# Nanobody substitutions against an HMA domain-containing protein

The surface covered by this nanobody spans a loop near the target's N-terminus, neighbouring strands and the end of a helix, mixing acidic and nonpolar side chains. The target is an HMA domain-containing protein from the Microgenomates group. All structures and binding effects here come from prediction, and none from measurement.

Target sequence: MKTGRAEAEGADAEANSMSEPHIQTVRISGITCGACVRLITRKLSQMEEVDAVVSVDLNGLVHAAVNKTCTEEDFEQALTGTLYTVESIQ

Starting nanobody: QVQLQESGGGLVQAGGSLRLSCAASGSITFPIRDGWYRQAPGKEREFVAAIINNGRLRYADSVKGRFTISRDNAKNTVYLQMNSLKPEDTAVYYCAVSEFRPRISTYWGQGTQVTVSS

The two are predicted to dock like this:
Amino acid sequence: MKTGRAEAEGADAEANSMSEPHIQTVRISGITCGACVRLITRKLSQMEEVDAVVSVDLNGLVHAAVNKTCTEEDFEQALTGTLYTVESIQ
Amino acid sequence: QVQLQESGGGLVQAGGSLRLSCAASGSITFPIRDGWYRQAPGKEREFVAAIINNGRLRYADSVKGRFTISRDNAKNTVYLQMNSLKPEDTAVYYCAVSEFRPRISTYWGQGTQVTVSS
């Protein structure tokens, strides 16, 4: 398998640049309970860039398998309308 | 681990159809993606279609409206229905399955040739 997704292009190559998935670790504030975990999982799973949300823990740490490396803004857009905010990508 | 077997490739006239199959054996711990890719001579392998963890479907722009990916869970098999084939679809088609365990692993089939003659 070629690792060509490390050379990922801009947005205009979206469909043809769907790389093999890799993990991004995102810290999200506002997580207080299991319902928060389920909502965050649902919201992030709807992102075109996300193939799976592998885990969300109560400390706010999220592991997402992505087909394209996302920015903090991309993750925050997915959480629009919620009380959750992105603190960092690790 | 997971072994993948593609079938269904062949020679077809432009405008024709083929259905590719990818039968999987072995067990998946946390599924991430079932996908089809293709590689034409002298070109890099490119994404064609995928079914991701939550069941959503993805297609490359060049195949949207012509190709359909689907999965039969009972047979542990992924399909690619290819309609309205064009000479530029000529390539070796590969299926790939990605899982988390506890890091991402991707398994590839050996490939099946699709040749579209004009």

Numbering runs sequentially along each chain, without an antibody scheme. Substitutions are always in the binder, and target residues are marked as such. Each round is compared with the baseline, the best design so far.

## Round 1: R33I, I52N, R58V

In CDR1, R33 forms a salt bridge with target D51, hydrogen-bonds to the target S19 backbone and touches target M18 and P21. In CDR2, I52 rests against target D51, while R58 pairs with target E48 and touches target M18.

Predicted binding is greatly reduced, and no reliable pose emerges. Removing both arginines probably leaves the acidic patch without charge partners.

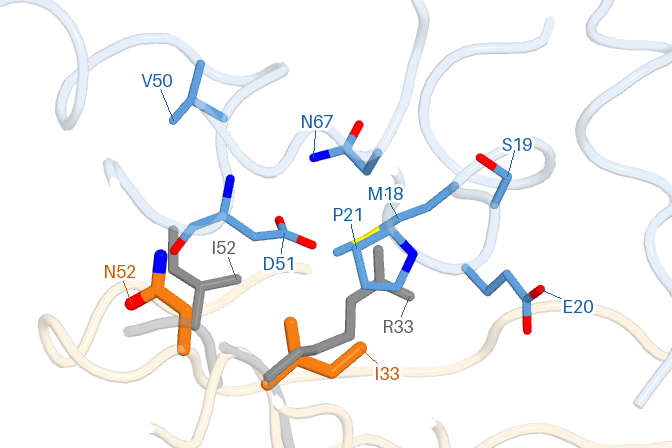
R33I and I52N laid onto the baseline pose near target S19, P21 and D51, with old side chains gray, new ones orange and target residues blue. These views use one predicted model apiece and draw its polar contacts as dashes; the text counts only contacts that most of the models share.

## Round 2: P31M, A50S

P31 in CDR1 only grazes target A52, and A50 in CDR2 touches target M18.

The pair is predicted to improve binding and becomes the baseline. Neither new residue holds a lasting contact, but framework F47 gains a backbone hydrogen bond with target N16, and T106 in CDR3 meets target E20. The benefit may be indirect.

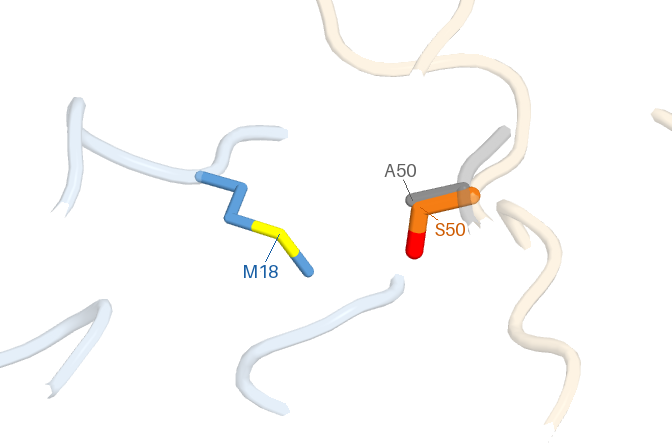
A50S shown with target M18.

## Round 3: R33P, I52V, Y59G

R33 and I52 both engage target D51, and R33 also reaches target M18, S19 and P21. Y59 in CDR2 has no regular target partner.

This variant is a much poorer predicted binder, with no dependable placement. Proline cannot supply arginine's charge or hydrogen bonds, and proline and glycine could both disturb the binder's backbone.

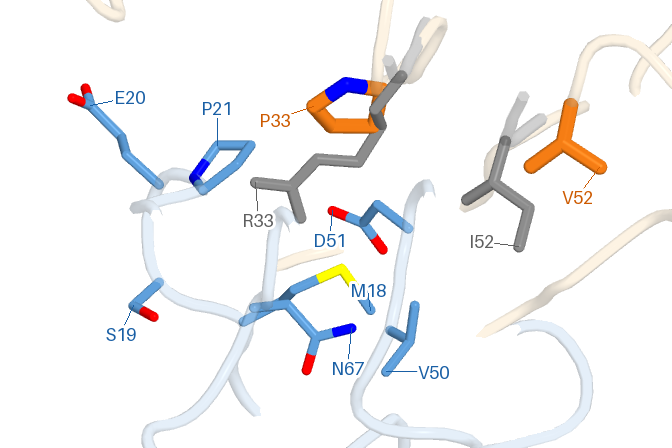
R33P and I52V laid onto the baseline pose near target S19, P21 and D51.

## Round 4: I52T, R58S, I104T

I52 lies against target D51. R58 now forms a salt bridge with that aspartate and hydrogen-bonds to the backbone of target E48 and V50. I104 in CDR3 covers target P21, H22 and I23.

Predicted binding is reduced, and the pose shifts. T52 still touches target D51, and T104 hydrogen-bonds to the target P21 backbone while touching target I23. S58 loses the arginine's contacts, a loss the new bonds apparently do not offset.

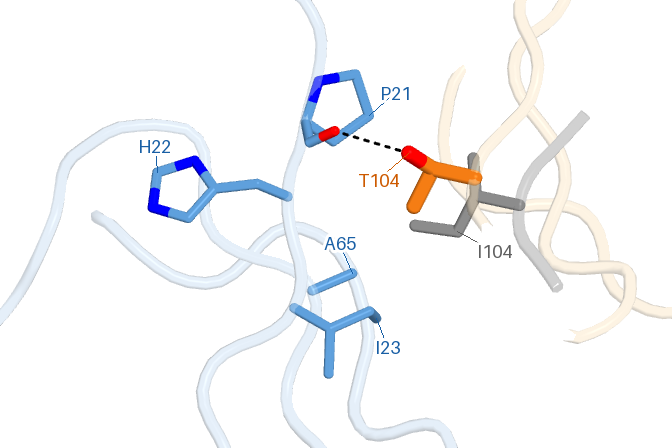
I104T shown with target P21, H22 and I23.

## Round 5: N53Q, I104V

N53 in CDR2 makes a backbone-to-backbone hydrogen bond with target D51 and touches target A52. I104 sits against target P21, H22 and I23.

The result is a better predicted binder, and both substitutions carry forward. Q53 keeps the same contacts, as suits a bond made by backbone. V104 retains target P21 and I23, and framework Y37 reaches target M18, although F47 loses its bond to target N16. These conservative changes may let the binder settle more favorably.

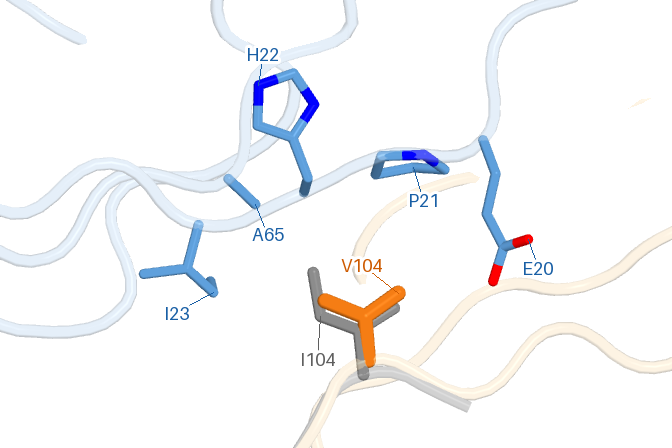
I104V shown with target P21, H22 and I23.

## Round 6: F30Y, I32Y, R58N

In CDR1, F30 leans on target V54, and I32 nestles among target P21, D51, A52 and A65. R58 supplies a salt bridge to target D51 and bonds to nearby backbone.

Together these are predicted to impair binding severely, and the pose is uncertain. Tyrosine may be too bulky for the space around I32, while asparagine lacks arginine's reach and charge.

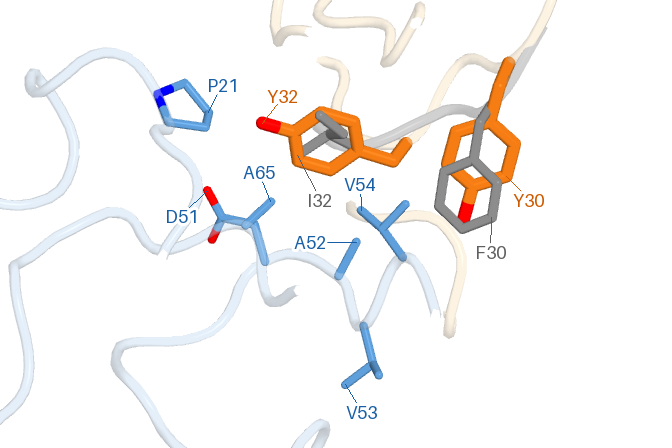
I32Y and F30Y laid onto the baseline pose near target P21, A52, V54 and A65.

## Round 7: R33S, R56P, S98R

R33 engages target S19, P21 and D51. R56 in CDR2 hydrogen-bonds to the backbone of target S45, Q46 and M47, and S98 in CDR3 touches target P21.

Predicted binding is sharply reduced, with no trustworthy pose. Arginine at 98 apparently cannot stand in for those removed, and may crowd target P21.

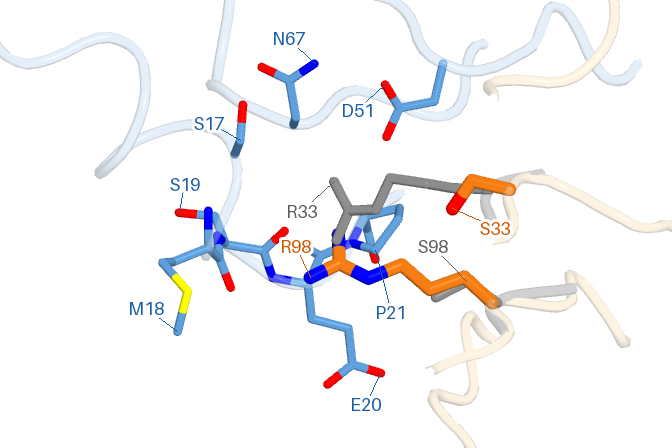
R33S and S98R laid onto the baseline pose near target S19, P21 and D51.

## Round 8: F30S, R56S, T106I

F30 covers target V54, R56 bonds to the backbone at the end of the target helix, and T106 touches and hydrogen-bonds to target E20.

The variant is a far poorer predicted binder and sits differently. Both serines lose touch with the target, while I106 meets target E20 without the hydrogen bond. Y37 also leaves target M18. The damage may be cumulative.

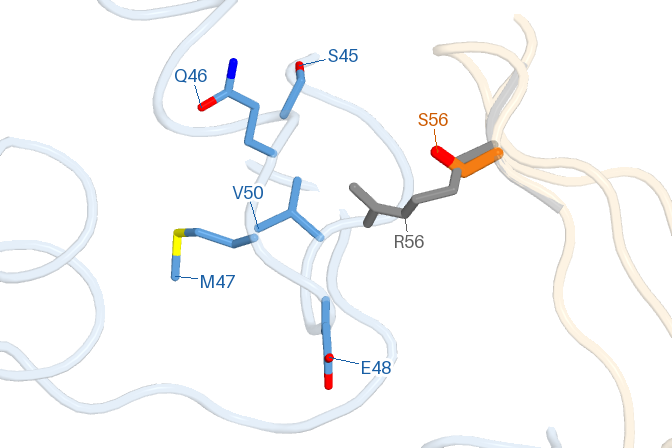
R56S shown with target S45, Q46 and M47.

## Round 9: S98P, V104S

Both CDR3 residues rest against target P21, and V104 also meets target I23.

The pair is predicted to impair binding heavily, leaving no credible pose. Serine offers little nonpolar surface to this patch, and proline could distort the base of CDR3.

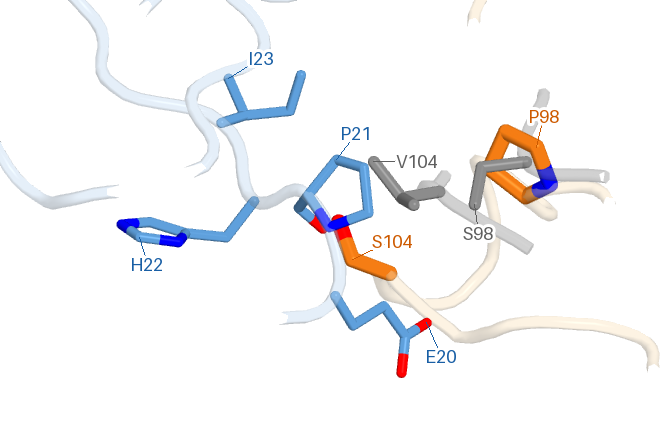
V104S and S98P laid onto the baseline pose near target P21 and I23.

## Round 10: S50A, Q53N, V104I

These substitutions restore starting residues. S50 makes no consistent contact, Q53 meets target D51 and A52, and V104 touches target P21 and I23.

Predicted binding is reduced. A50 stays out of contact, N53 keeps the same partners and I104 adds target H22, but Y37 and F47 lose contacts with target E14, S17 and M18. The loss of framework support may outweigh the local gain.

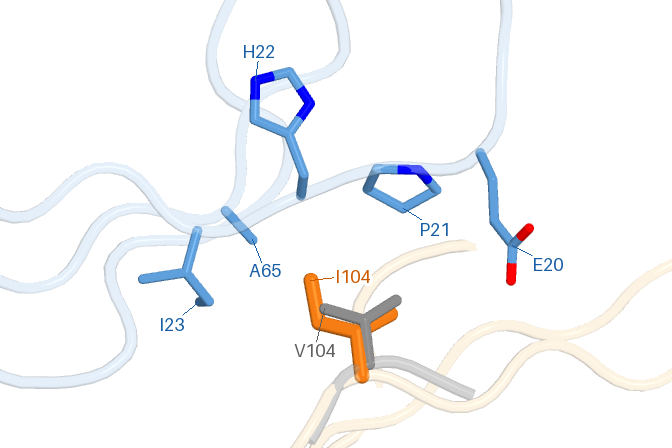
V104I shown with target P21, H22 and I23.

## Round 11: R33N, R56P

R33 pairs with target D51 and contacts target S19 and P21, while R56 bonds to the backbone of target S45, Q46 and M47.

A much poorer predicted binder results, with its placement unresolved. Asparagine can donate hydrogen bonds but is short and neutral, so it probably cannot replace R33. Proline at 56 may add to the harm.

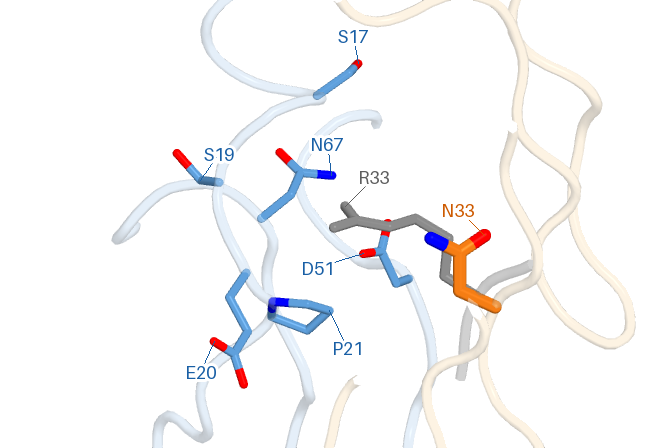
R33N laid onto the baseline pose near target S19, P21 and D51.

## Round 12: T29G, R56Q, P102G

T29 in CDR1 and P102 in CDR3 have no lasting target contacts. R56 hydrogen-bonds to the backbone of target S45, Q46 and M47.

Predicted binding is improved, and all three join the baseline. None of the new residues holds a stable contact, so R56's bonds appear dispensable here. The contacts do not explain the gain, though the glycines might let the loops relax.

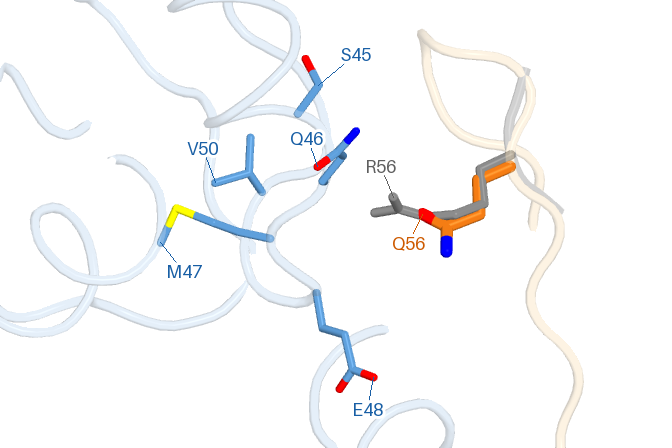
R56Q shown with target S45, Q46 and M47.

## Round 13: F30Y, S105Y

F30 lies against target V54, whereas S105 in CDR3 has no regular partner.

These substitutions are predicted to impair binding strongly. Y30 keeps target V54 and adds a hydrogen bond to the target V53 backbone, while Y105 makes no steady contact. The contacts leave this loss unexplained, and either tyrosine could be responsible.

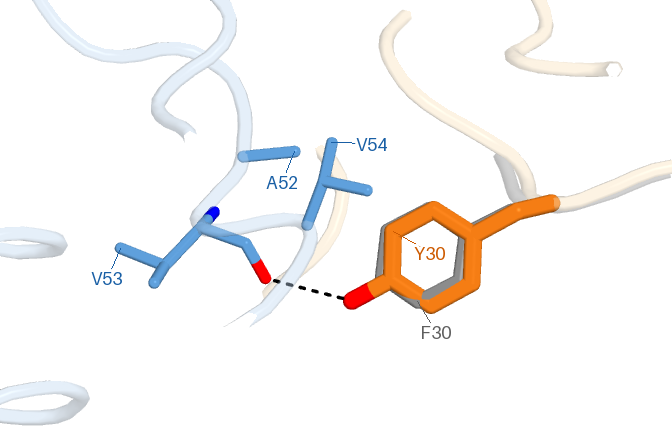
F30Y shown with target A52, V53 and V54.

## Round 14: R58L, V104I, S105V

R58 pairs with target D51 and bonds to the target E48 backbone. V104 now touches target P21, H22 and I23, and S105 has no persistent contact.

Predicted binding is greatly reduced, and no convincing pose is found. Leucine is the likeliest cause, since it cannot make R58's polar interactions and earlier designs hold a pose with I104.

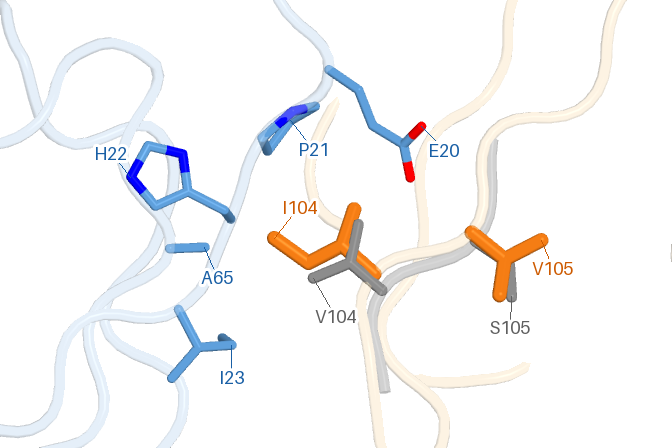
V104I and S105V laid onto the baseline pose near target P21, H22 and I23.

## Round 15: F30V, T106Y

F30 contacts target V54, and T106 contacts target E20.

Predicted binding is essentially unchanged, so the baseline stays. V30 loses target V54, while Y106 spreads across target E20 and P21, and Q53 gains a hydrogen bond to the target V53 backbone. Gains and losses may cancel.

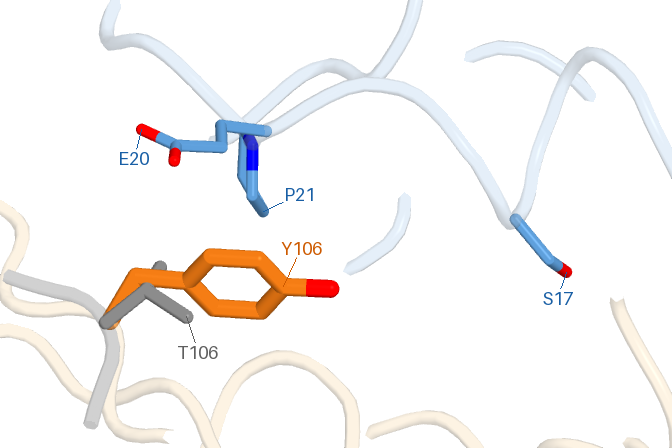
T106Y shown with target S17, E20 and P21.

## Round 16: R58H, S98Y

R58 engages target D51 and the target E48 backbone, and S98 sits beside target P21.

This is a far poorer predicted binder, with a displaced pose. H58 touches only target M18, and Y98 meets target E20 and P21. I32 loses target A52, and Y37 loses target S17 and M18. The shorter, mostly neutral histidine and the bulky tyrosine may both unseat the binder.

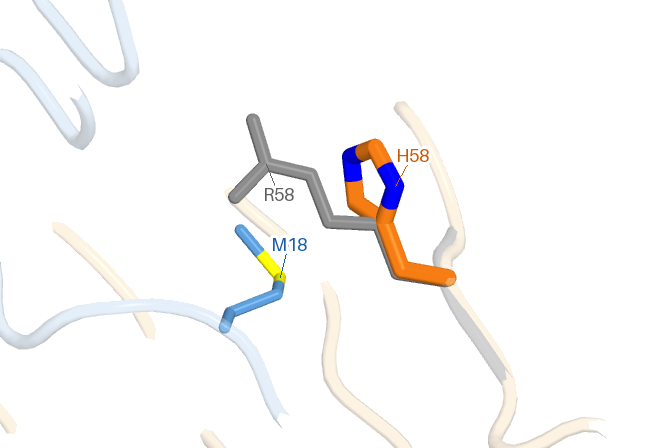
R58H shown with target M18, with the old binder laid onto the new pose.

## The best design

The round 12 design is the best overall, carrying T29G, P31M, A50S, N53Q, R56Q, P102G and I104V. It is a far better predicted binder than the start, and its interface is modelled with confidence.

Final nanobody: QVQLQESGGGLVQAGGSLRLSCAASGSIGFMIRDGWYRQAPGKEREFVASIIQNGQLRYADSVKGRFTISRDNAKNTVYLQMNSLKPEDTAVYYCAVSEFRGRVSTYWGQGTQVTVSS

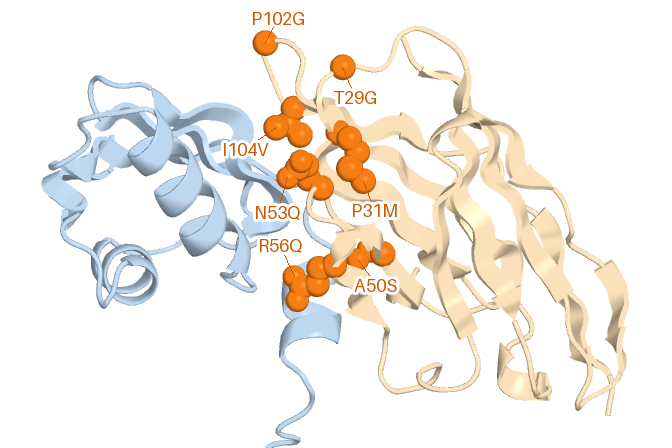
The whole final complex, with the target pale blue, the binder pale orange and side chains that differ from the start as orange spheres.

## What this target wants

The predictions favor long, positive side chains at binder positions 33 and 58, where arginines pair with target D51 and hydrogen-bond to nearby backbone. Every variant replacing either is a poorer predicted binder, although no round changes a single residue alone.

Around this charged centre, they favor nonpolar contacts: I32 against target P21, A52 and A65, I52 beside target D51, F100 over target I23 and V54, and V104 over target P21 and I23. Q53 contributes a backbone bond to target D51, a small serine at 98 fits beside target P21, and framework Y37 and F47 cover target S17 and M18. There is more latitude at 56, where glutamine serves, and at 30 and 106, where valine and tyrosine are tolerated together.

The predictions argue against removing R33 or R58 and, more tentatively, against tyrosine at 30 or 32, polar residues at 104, and bulk or proline at 98. An added contact does not by itself signal better predicted binding.